# Nanobody edits against a DUF971 protein from Trinickia

The target was a DUF971 domain-containing protein from Trinickia, possibly represented here by a single domain. The binding site was largely helical, with neighboring strand and loop residues, and the binder was a 126-residue nanobody (VHH).

Target sequence: METPQRIALNRTVRTLTVHWQDGRVDEFSDSTLRANCPCSACRRIRLQGGTIAIADEVAVFGIQPMGYGIQLVFSDGHSQGIYPWVYLDALAPRALVLQT

Starting design: QVQLVESGGGLVQAGGSLRLSCAVSGRTSGVLEVGWFRQAPGKEREFVAGIFLIIGSTYVADSAKGRFTISRDNAKNSVYLQMDSLKPEDTALYYCAAVALVRGRDGRPYPGKNYWGQGTQVTVSS

Predicted complex (target, then binder):
Amino acid sequence: METPQRIALNRTVRTLTVHWQDGRVDEFSDSTLRANCPCSACRRIRLQGGTIAIADEVAVFGIQPMGYGIQLVFSDGHSQGIYPWVYLDALAPRALVLQT
Amino acid sequence: QVQLVESGGGLVQAGGSLRLSCAVSGRTSGVLEVGWFRQAPGKEREFVAGIFLIIGSTYVADSAKGRFTISRDNAKNSVYLQMDSLKPEDTALYYCAAVALVRGRDGRPYPGKNYWGQGTQVTVSS
């Protein structure tokens, strides 16, 4: 997975939008990113069947590029997670399949 | 559904080694993480080691650092816990756990669904 062309934050609606180099655009809710944080502590919580307590208004404050992904800084003070591009691709919302 | 089957437990002398296996089957394509927990009689279940399958990164609890190693074999859909320099305090029922990605009706991912194996007993004698 290549480095995105652009990443945009919208604190009003609490979303992060990835514009991939192939033109695909994926929009992530900040609460979904926080709930799926891939740091070792958050992964341990989910592995044992727990859930991460997340404020409804959690937002991404900042992004630190890491080459293979991004570190996200959240409004709740959590910043331990580095999101690889392949993980963001796996988390991407998928359009509903046409239903008859 | 994801199914987890542990094997490799047994009785071993202090200082010995065991290798635990966790065979992962079912809908494995969404499995993000696999790890090991243990529970000794009268104690709370504690984390031992985990592997984030997306990038293969591993982490090990402090009590096991330098002695235990977690690894995977993607061809066999299996995760291993190599336990070296075993001590009597490592005696416990060892569980494999996994988290699989779950999507809601809106197509959005949710915090993953957790699965447990049945456990395999490790007994370390002095």
């Amino acid at each position: 997975m290549e480095t995105p062309q652009r990443i945009a934050l919208n604190r009003t609606v609490r979303t992060l939008t990835v514009h991939w180099q192939d033109g695909r655009v994926d929009e992530f809710s900040d609460s979904t990113l926080r709930a799926n944080c891939p740091c070792s502590a958050c992964r341990r919580i989910r592995l044992q069947g727990g859930t991460i307590a997340i404020a409804d208004e959690v937002a991404v404050f900042g992004i630190q590029p890491m080459g293979y992904g991004i570190q996200l800084v959240f409004s709740d003070g959590h910043s331990q997670g580095i999101y690889p591009w392949v993980y963001l691709d796996a988390l991407a919302p998928r359009a509903l399949v046409l239903q008859t | 559904q994801v199914q987890l089957v542990e094997s490799g437990g047994g009785l071993v002398q202090a200082g010995g080694s065991l290798r635990l296996s966790c065979a992962v089957s079912g809908r494995t394509s969404g499995v993000l993480e696999v790890g090991w927990f243990r529970q000794a009689p009268g104690k709370e279940r504690e984390f031992v080691a985990g592997i984030f399958l997306i990038i293969g990164s591993t982490y090990v609890a402090d009590s096991a650092k330098g002695r235990f190693t977690i690894s995977r074999d993607n061809a066999k859909n299996s995760v291993y816990l190599q336990m070296d320099s075993l001590k009597p305090e490592d005696t416990a029922l060892y569980y494999c756990a996994a988290v699989a990605l779950v999507r809601g009706r809106d197509g959005r991912p949710y915090p993953g669904k957790n699965y447990w194996g049945q456990g395999t007993q490790v007994t370390v004698s002095s």

Numbering is sequential along each chain and follows no antibody scheme. On the target, the site included a helical stretch bearing Arg43, Arg44, Arg46 and Leu47, a nonpolar patch from Pro84 to Leu91, and a loop containing Arg94.

All structures and effects were computed predictions, with no lab measurement behind them. Each step was compared with the current lead, initially the starting design, which stayed in place unless a variant improved on it.

## Step 1: L101I/R103W

In the binder's CDR3, Leu101 grazed target Ala90 and Leu91. Binder Arg103 hydrogen-bonded to the backbone of target Ala90 and Ala92 and lay against target Arg94, despite their like charges. Predicted affinity decreased. Ile101 remained marginal, while Trp103 kept the Ala92 bond and Arg94 packing but lost the Ala90 bond. Tryptophan has fewer donors than arginine, which may have contributed.

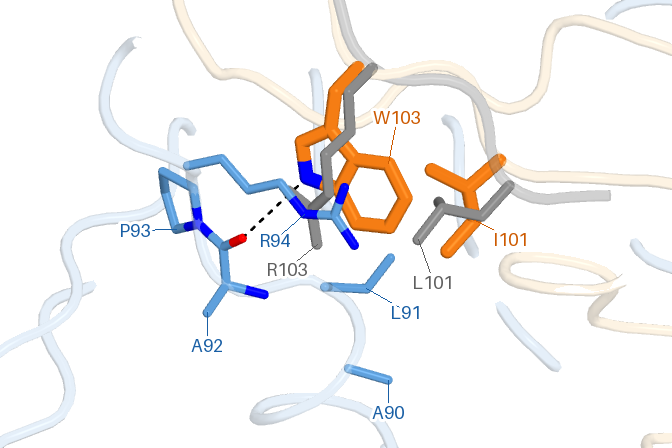
R103W/L101I near target Ala90, Leu91, Ala92 and Arg94, with old side chains gray, new ones orange and target residues blue. Throughout, dashed lines are the polar contacts of just the one model drawn; the description keeps to bonds found in a majority of the models.

## Step 2: S57N/Y59R

In CDR2, binder Ser57 lightly touched target Arg43, and binder Tyr59 rested on target Ser40, Arg43 and Arg44. Predicted affinity fell sharply. The variant had no reliable docking position, leaving no contacts to explain the loss or assign it to either edit.

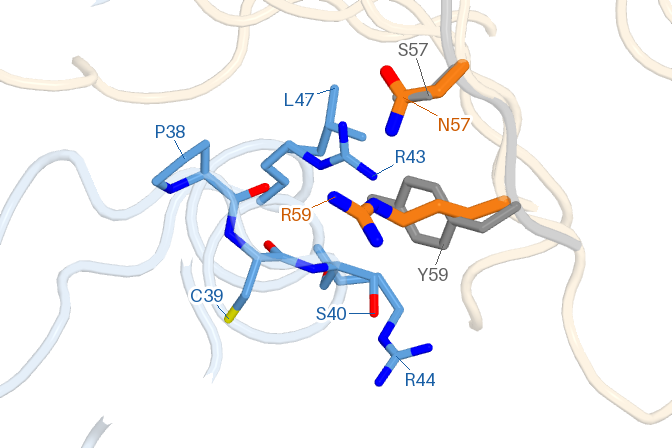
Y59R/S57N superposed on the earlier pose, beside target Ser40, Arg43 and Arg44.

## Step 3: V99G/L101I

Binder Val99, in CDR3, packed against target Arg46 and Leu47, while binder Leu101 skimmed target Ala90 and Leu91. A large decrease in predicted affinity followed, and the complex could not be modelled with confidence. Glycine may have removed useful nonpolar cover from Leu47, although L101I had now appeared in both this and an earlier weaker variant.

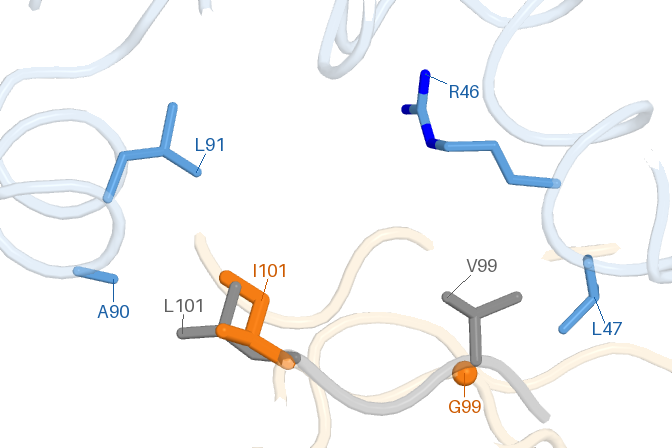
V99G/L101I with target Arg46, Leu47, Ala90 and Leu91.

## Step 4: A97L/R108E

Both edits lay in the binder's CDR3, where Ala97 sat against target Leu47 and Arg108 brushed target Glu27, Ser29 and Pro93. Predicted affinity dropped steeply. No dependable pose emerged. Leucine may have crowded a space suited to alanine, or the new glutamate may have been repelled by target Glu27.

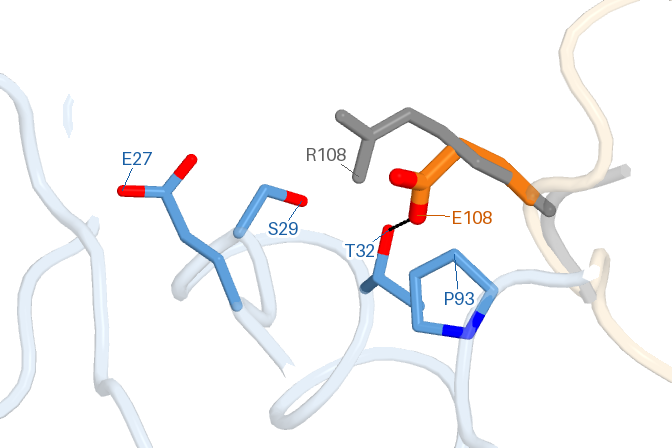
R108E near target Glu27, Ser29, Thr32 and Pro93.

## Step 5: V99F/D106E

Binder Val99 lay on target Arg46 and Leu47, and binder Asp106, also in CDR3, just reached target Arg94 and Leu96. Predicted affinity was essentially unchanged. Phe99 packed on the same residues as valine, and Glu106 stayed peripheral. Position 99 apparently had room for a larger hydrophobic side chain but gained nothing evident from it.

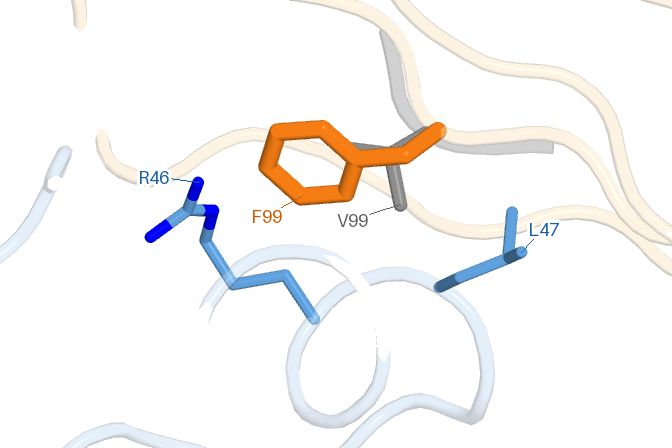
V99F beside target Arg46 and Leu47.

## Step 6: I55V/L101K

Binder Ile55, in CDR2, contacted target Pro84, and binder Leu101 lay at the edge of target Ala90 and Leu91. The pair greatly decreased predicted affinity. Val55 still met Pro84, Lys101 hydrogen-bonded to the Ala90 backbone, and binder Pro109 shifted from target Leu91 to Pro93. Placing a charge beside a nonpolar patch may have cost more than the new bond returned.

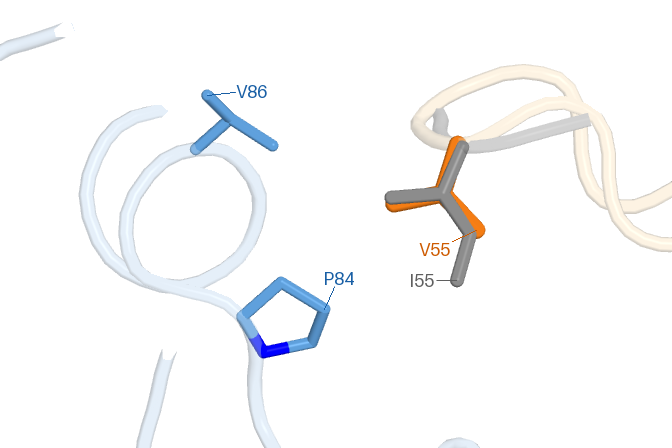
I55V with target Pro84 and Val86.

## Step 7: I54Y/G112Y

Binder Ile54, in CDR2, packed against target Val86 and Tyr87, while binder Gly112, in CDR3, scarcely met target Asn36 and Arg46. The variant had lower predicted affinity. Tyr54 extended to target Ala90, Tyr112 lay on Arg46 and hydrogen-bonded to the target Gly50 backbone, and binder Asn114 gained a bond to the Arg46 backbone. These added contacts did not explain the decrease.

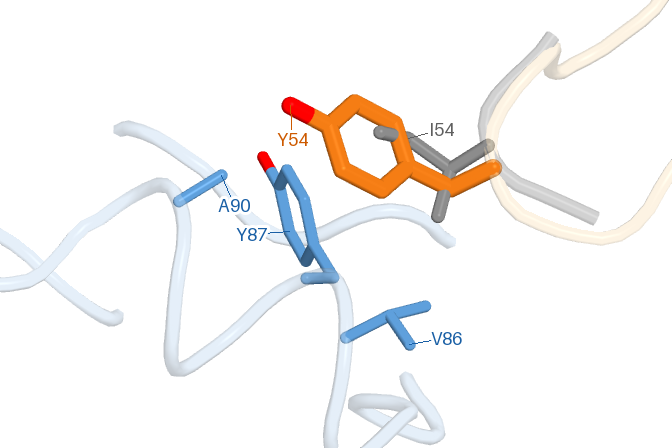
I54Y beside target Val86, Tyr87 and Ala90.

## Step 8: F52L/T58P

In CDR2, binder Phe52 rested against target Pro38, Arg43 and Tyr87, whereas binder Thr58 had no consistent target contact. Predicted affinity increased, and the variant became the current lead.

Leu52 kept Arg43 and Tyr87 but released Pro38, and Pro58 only grazed Arg43. Nearby, binder Ser57 gained a backbone hydrogen bond to Arg43, and binder Ile54 and Ile55 reached target Ala90 and Val86, respectively, although binder Val99 left target Leu47. A smaller side chain and a stiffer backbone may together have seated CDR2 more closely.

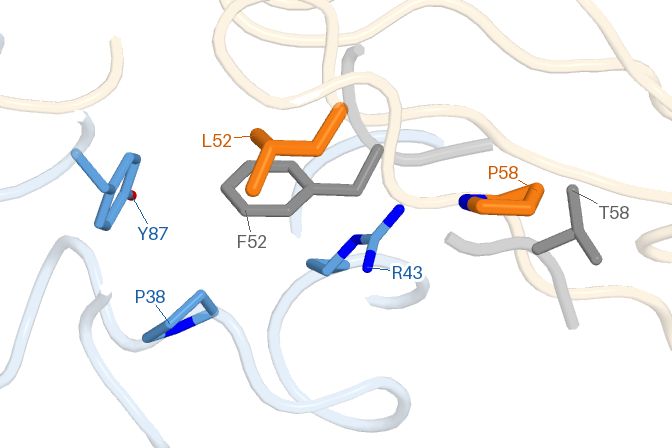
F52L/T58P with target Pro38, Arg43 and Tyr87.

## Step 9: G35H/I54L

Binder Gly35, in CDR1, was in slight contact with target Leu47, and binder Ile54 packed on target Ala90. Predicted affinity decreased markedly. With no trustworthy pose, the cause was uncertain, but histidine may have been too bulky for the space beside Leu47.

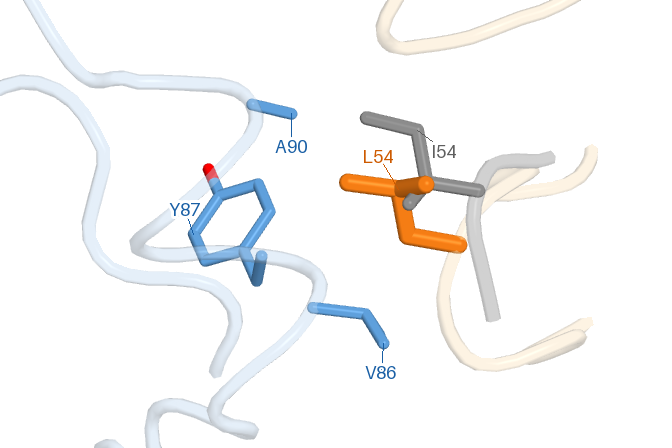
I54L near target Val86, Tyr87 and Ala90.

## Step 10: R103Y/R108K

Binder Arg103 bonded to the backbone of target Ala90 and Ala92. In the current lead, binder Arg108 formed a salt bridge with target Glu27, bonded to its backbone and lay on target Ser29 and Pro93. The edits lowered predicted affinity. Tyr103 lost the Ala92 bond, Lys108 lost Glu27, and binder Tyr110 parted from target Thr32. As in step 1, an aromatic residue at 103 reproduced only part of arginine's bonding, a possible contributor.

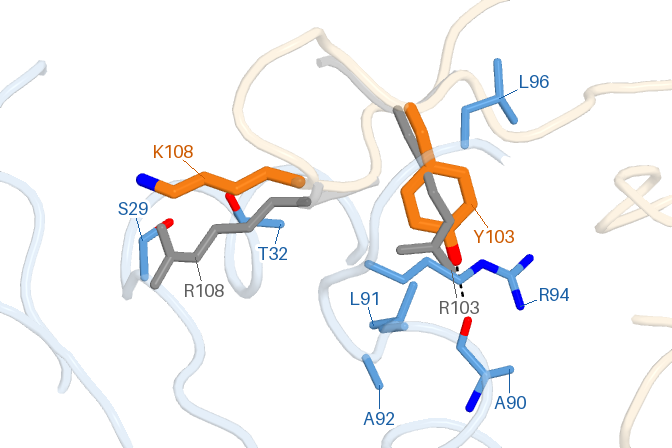
R103Y/R108K with target Ser29, Thr32, Ala90, Ala92 and Arg94.

## Step 11: R105S/P111G

In CDR3, binder Arg105 had no regular partner, while binder Pro111 packed on target Ala35, Asn36 and Arg46. Predicted affinity held about level. Ser105 brushed target Leu96, and Gly111 made no lasting contact. Binder Leu101 gained packing on target Leu91 and binder Asn114 bonded to the Arg46 backbone, while binder Arg108 lost its salt bridge. Gains and losses may have balanced.

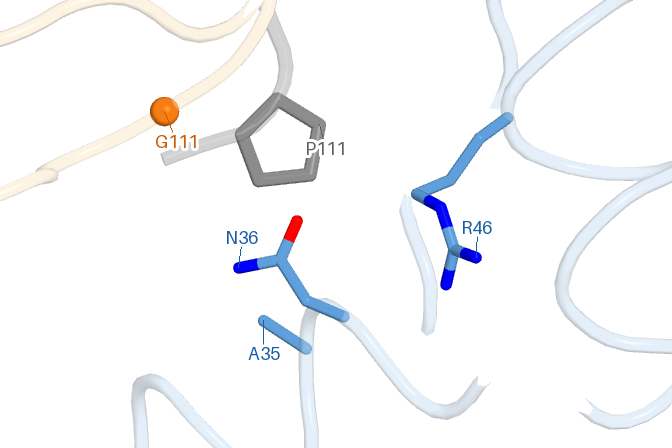
P111G near target Ala35, Asn36 and Arg46.

## Step 12: V34Y/N114Y

Binder Val34, in CDR1, barely reached target Leu47. Binder Asn114, in CDR3, hydrogen-bonded to that residue's backbone and lay against target Gly49. The result was a steep decrease in predicted affinity. Tyr114 packed on target Arg46 and Gly49 without the hydrogen bond, and Tyr34 remained marginal. Losing the bond may have mattered, as may the need to accommodate a large ring at 34.

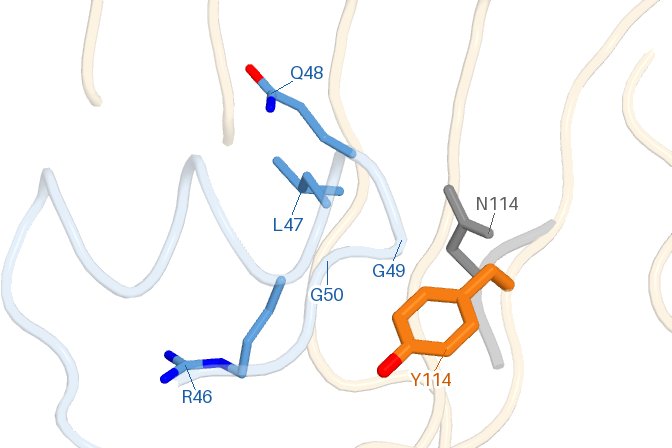
N114Y beside target Arg46, Leu47, Gln48 and Gly49.

## Step 13: P58Q/Y59G

Binder Pro58 skimmed target Arg43. Binder Tyr59 covered target Ser40, Arg43 and Arg44 and bonded to the Arg44 backbone. Little changed in predicted affinity. Both new residues only grazed Arg43, binder Glu33 moved its salt bridge from Arg43 to target Arg46, and binder Val99 and Leu101 gained packing. Despite its broad contact, the tyrosine appeared dispensable.

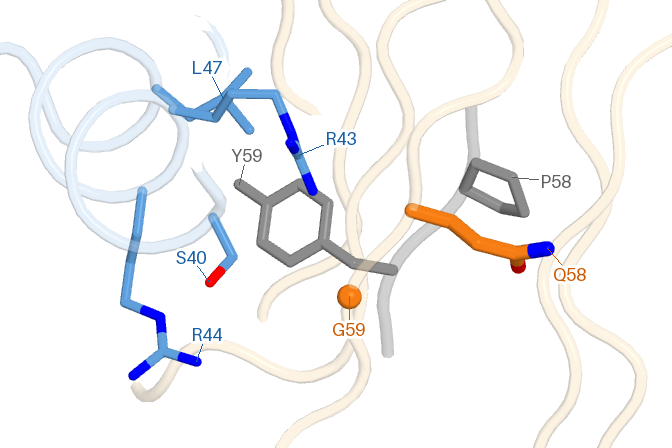
Y59G/P58Q with target Ser40, Arg43 and Arg44.

## Step 14: L52R/S57E

Binder Leu52 packed against target Arg43 and Tyr87, and binder Ser57 hydrogen-bonded to Arg43. Predicted affinity was far lower. No credible pose was obtained. Arginine at 52 may have been repelled by Arg43, and glutamate, though complementary in charge, may have been too long for the serine's place.

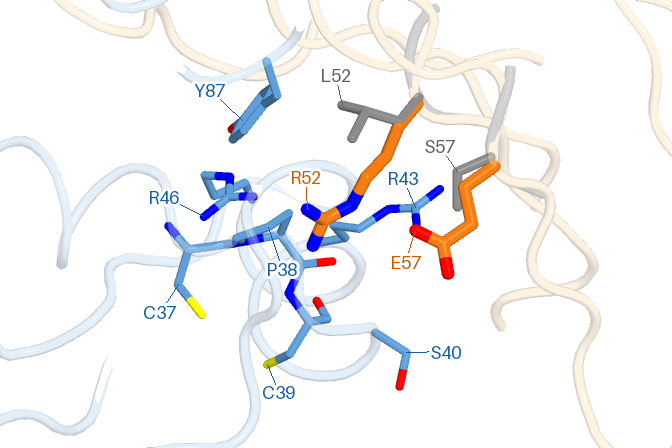
L52R/S57E superposed on the earlier pose, near target Pro38, Arg43 and Tyr87.

## Step 15: G35L/G107A

Binder Gly35 lay just within reach of target Leu47, and binder Gly107, in CDR3, formed a backbone-to-backbone hydrogen bond with target Arg94. Predicted affinity decreased severely, and the binder could not be placed reliably. This echoed step 9 and suggested little room at 35, though alanine at 107 could also have disfavored a loop shape that glycine allowed.

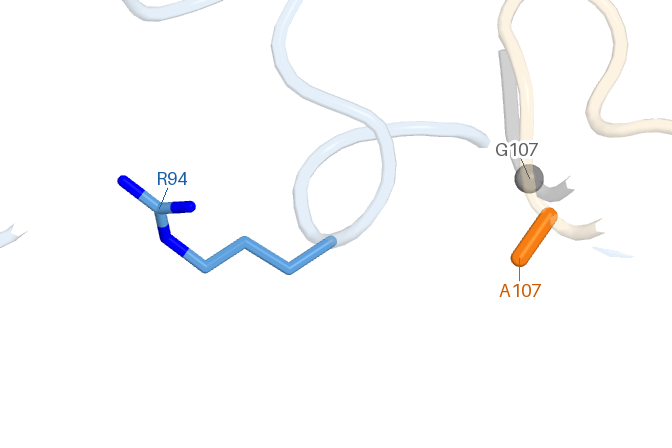
G107A beside target Arg94.

## Step 16: P111G/G112H

Binder Pro111 rested on target Ala35, Asn36 and Arg46, while the adjacent Gly112 had no stable contact. This pair increased predicted affinity and was carried forward, with F52L/T58P, as the current lead.

Gly111 gave up the proline's contacts, but His112 hydrogen-bonded to Asn36 and packed on Arg46. Binder Asn114 bonded to the Arg46 backbone, and binder Val99 and Leu101 packed on target Leu47 and Leu91, respectively, while CDR2 lost some packing. Because P111G had been neutral alongside R105S, histidine was the likelier contributor, perhaps helped by a more flexible neighbor.

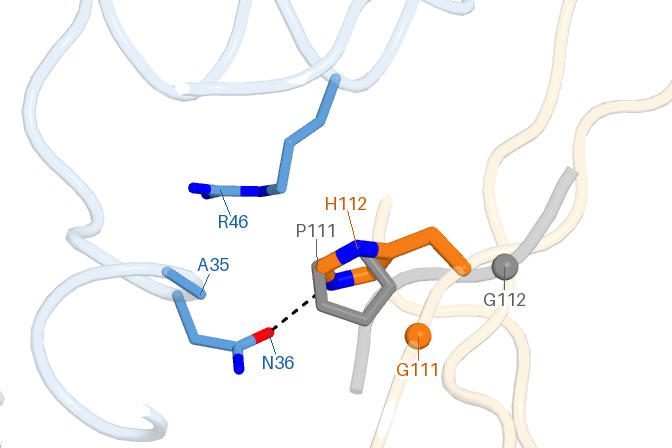
P111G/G112H with target Ala35, Asn36 and Arg46.

## Step 17: A97L/R103Q

Binder Ala97 touched target Leu47, and binder Arg103 held the backbone of target Ala90 and Ala92. Predicted affinity suffered a large decrease. Leu97 still met Leu47, but Gln103 had no persistent contact. Binder Gly107 lost its bond to target Arg94, and binder Asn114 and Trp116 no longer packed on target Gly49 and Gln48. Crowding at 97, the shorter reach of glutamine, or both may have unseated CDR3.

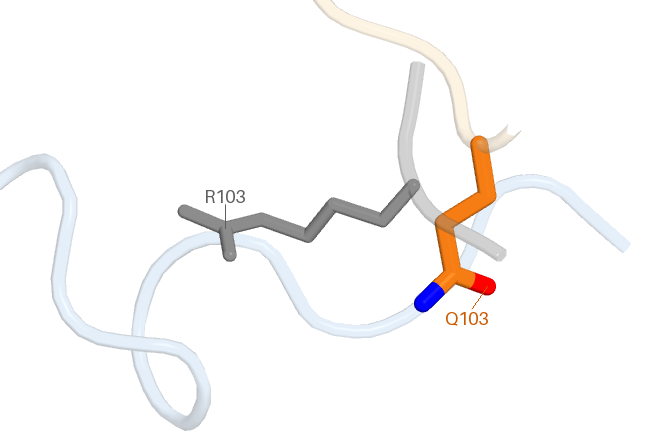
R103Q with the old binder superposed on the new pose and no target residue near enough to draw.

## Step 18: I55T/R108A

Binder Ile55 lay on target Pro84, while binder Arg108 paired with target Glu27 and packed on target Pro93. There was no appreciable change in predicted affinity. Thr55 retained the Pro84 contact, and Ala108 merely brushed Pro93. The salt bridge thus appeared unnecessary, which pointed toward the accompanying edits at 103 in step 10 and 101 in step 6 as the likelier liabilities.

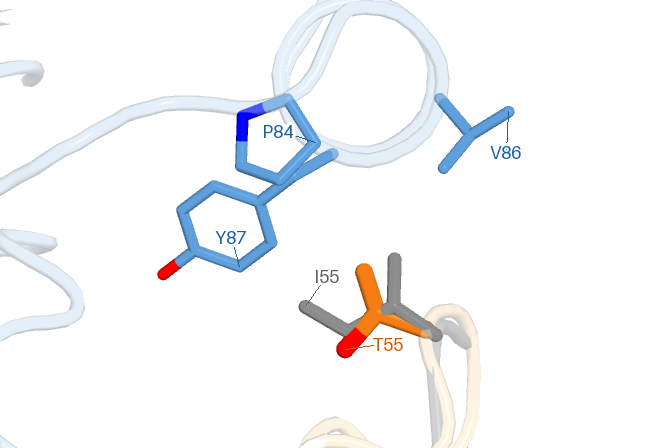
I55T near target Pro84, Val86 and Tyr87.

## Step 19: Y59R/R105Y

Binder Tyr59 now packed only on target Ser40, and binder Arg105 had no steady partner. Predicted affinity stayed about the same. Arg59 hydrogen-bonded to Ser40 but sat near the like charge of target Arg43, effects that may have cancelled, while Tyr105 grazed target Leu96. Tolerance of Y59R here cast suspicion on S57N in step 2, although the backgrounds differed.

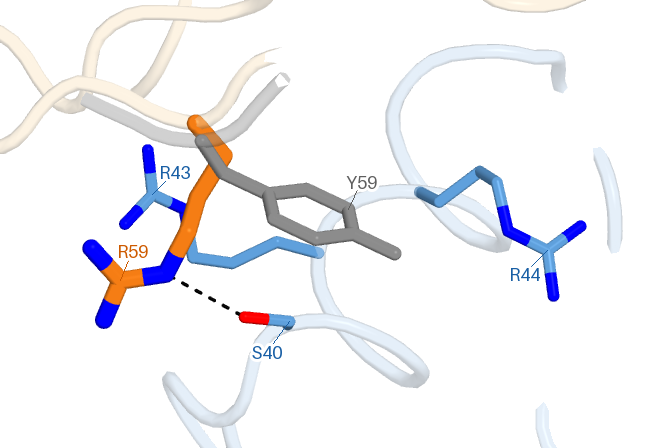
Y59R with target Ser40, Arg43 and Arg44.

## The final design

The best design came from step 16 and carried F52L/T58P/P111G/G112H. Its predicted affinity was far above that of the starting design, and its interface was modelled with confidence.

Final design: QVQLVESGGGLVQAGGSLRLSCAVSGRTSGVLEVGWFRQAPGKEREFVAGILLIIGSPYVADSAKGRFTISRDNAKNSVYLQMDSLKPEDTALYYCAAVALVRGRDGRPYGHKNYWGQGTQVTVSS

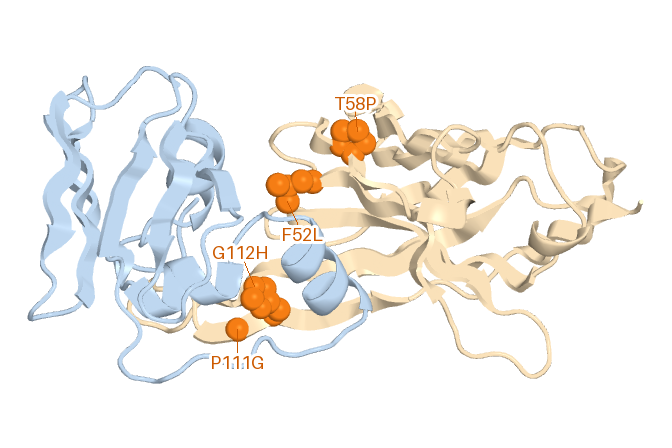
The final complex, with the target pale blue, the binder pale orange and side chains that differ from the start as orange spheres.

## What the predictions favored at this target

Target Leu47 sat at the center of a nonpolar contact made by binder Phe37, Phe47, Ala97 and Val99, with binder Glu33 forming a salt bridge to nearby target Arg43. The predictions favored small residues at binder positions 35 and 97 and a hydrophobic one at 99. Against the target's Pro84 to Leu91 patch, they favored binder Leu52, Ile54 and Leu101. Binder Pro58 accompanied one gain but appeared replaceable.

The favored polar contacts often involved the target's backbone: binder Arg103 to Ala90 and Ala92, binder Gly107 to Arg94, and binder Asn114 to Arg46 and Leu47. A small serine at binder 57 suited target Arg43, and binder His112, following Gly111, suited target Asn36 and Arg46.

Binder positions 55, 59, 105, 106 and 108 each tolerated at least one replacement. The predictions argued against bulk at 34, 35 or 97, glycine at 99, positive charge at 52 or 101, and replacing Ser57, Arg103, Gly107 or Asn114. Since all edits were made in pairs, these single-position preferences remained inferences.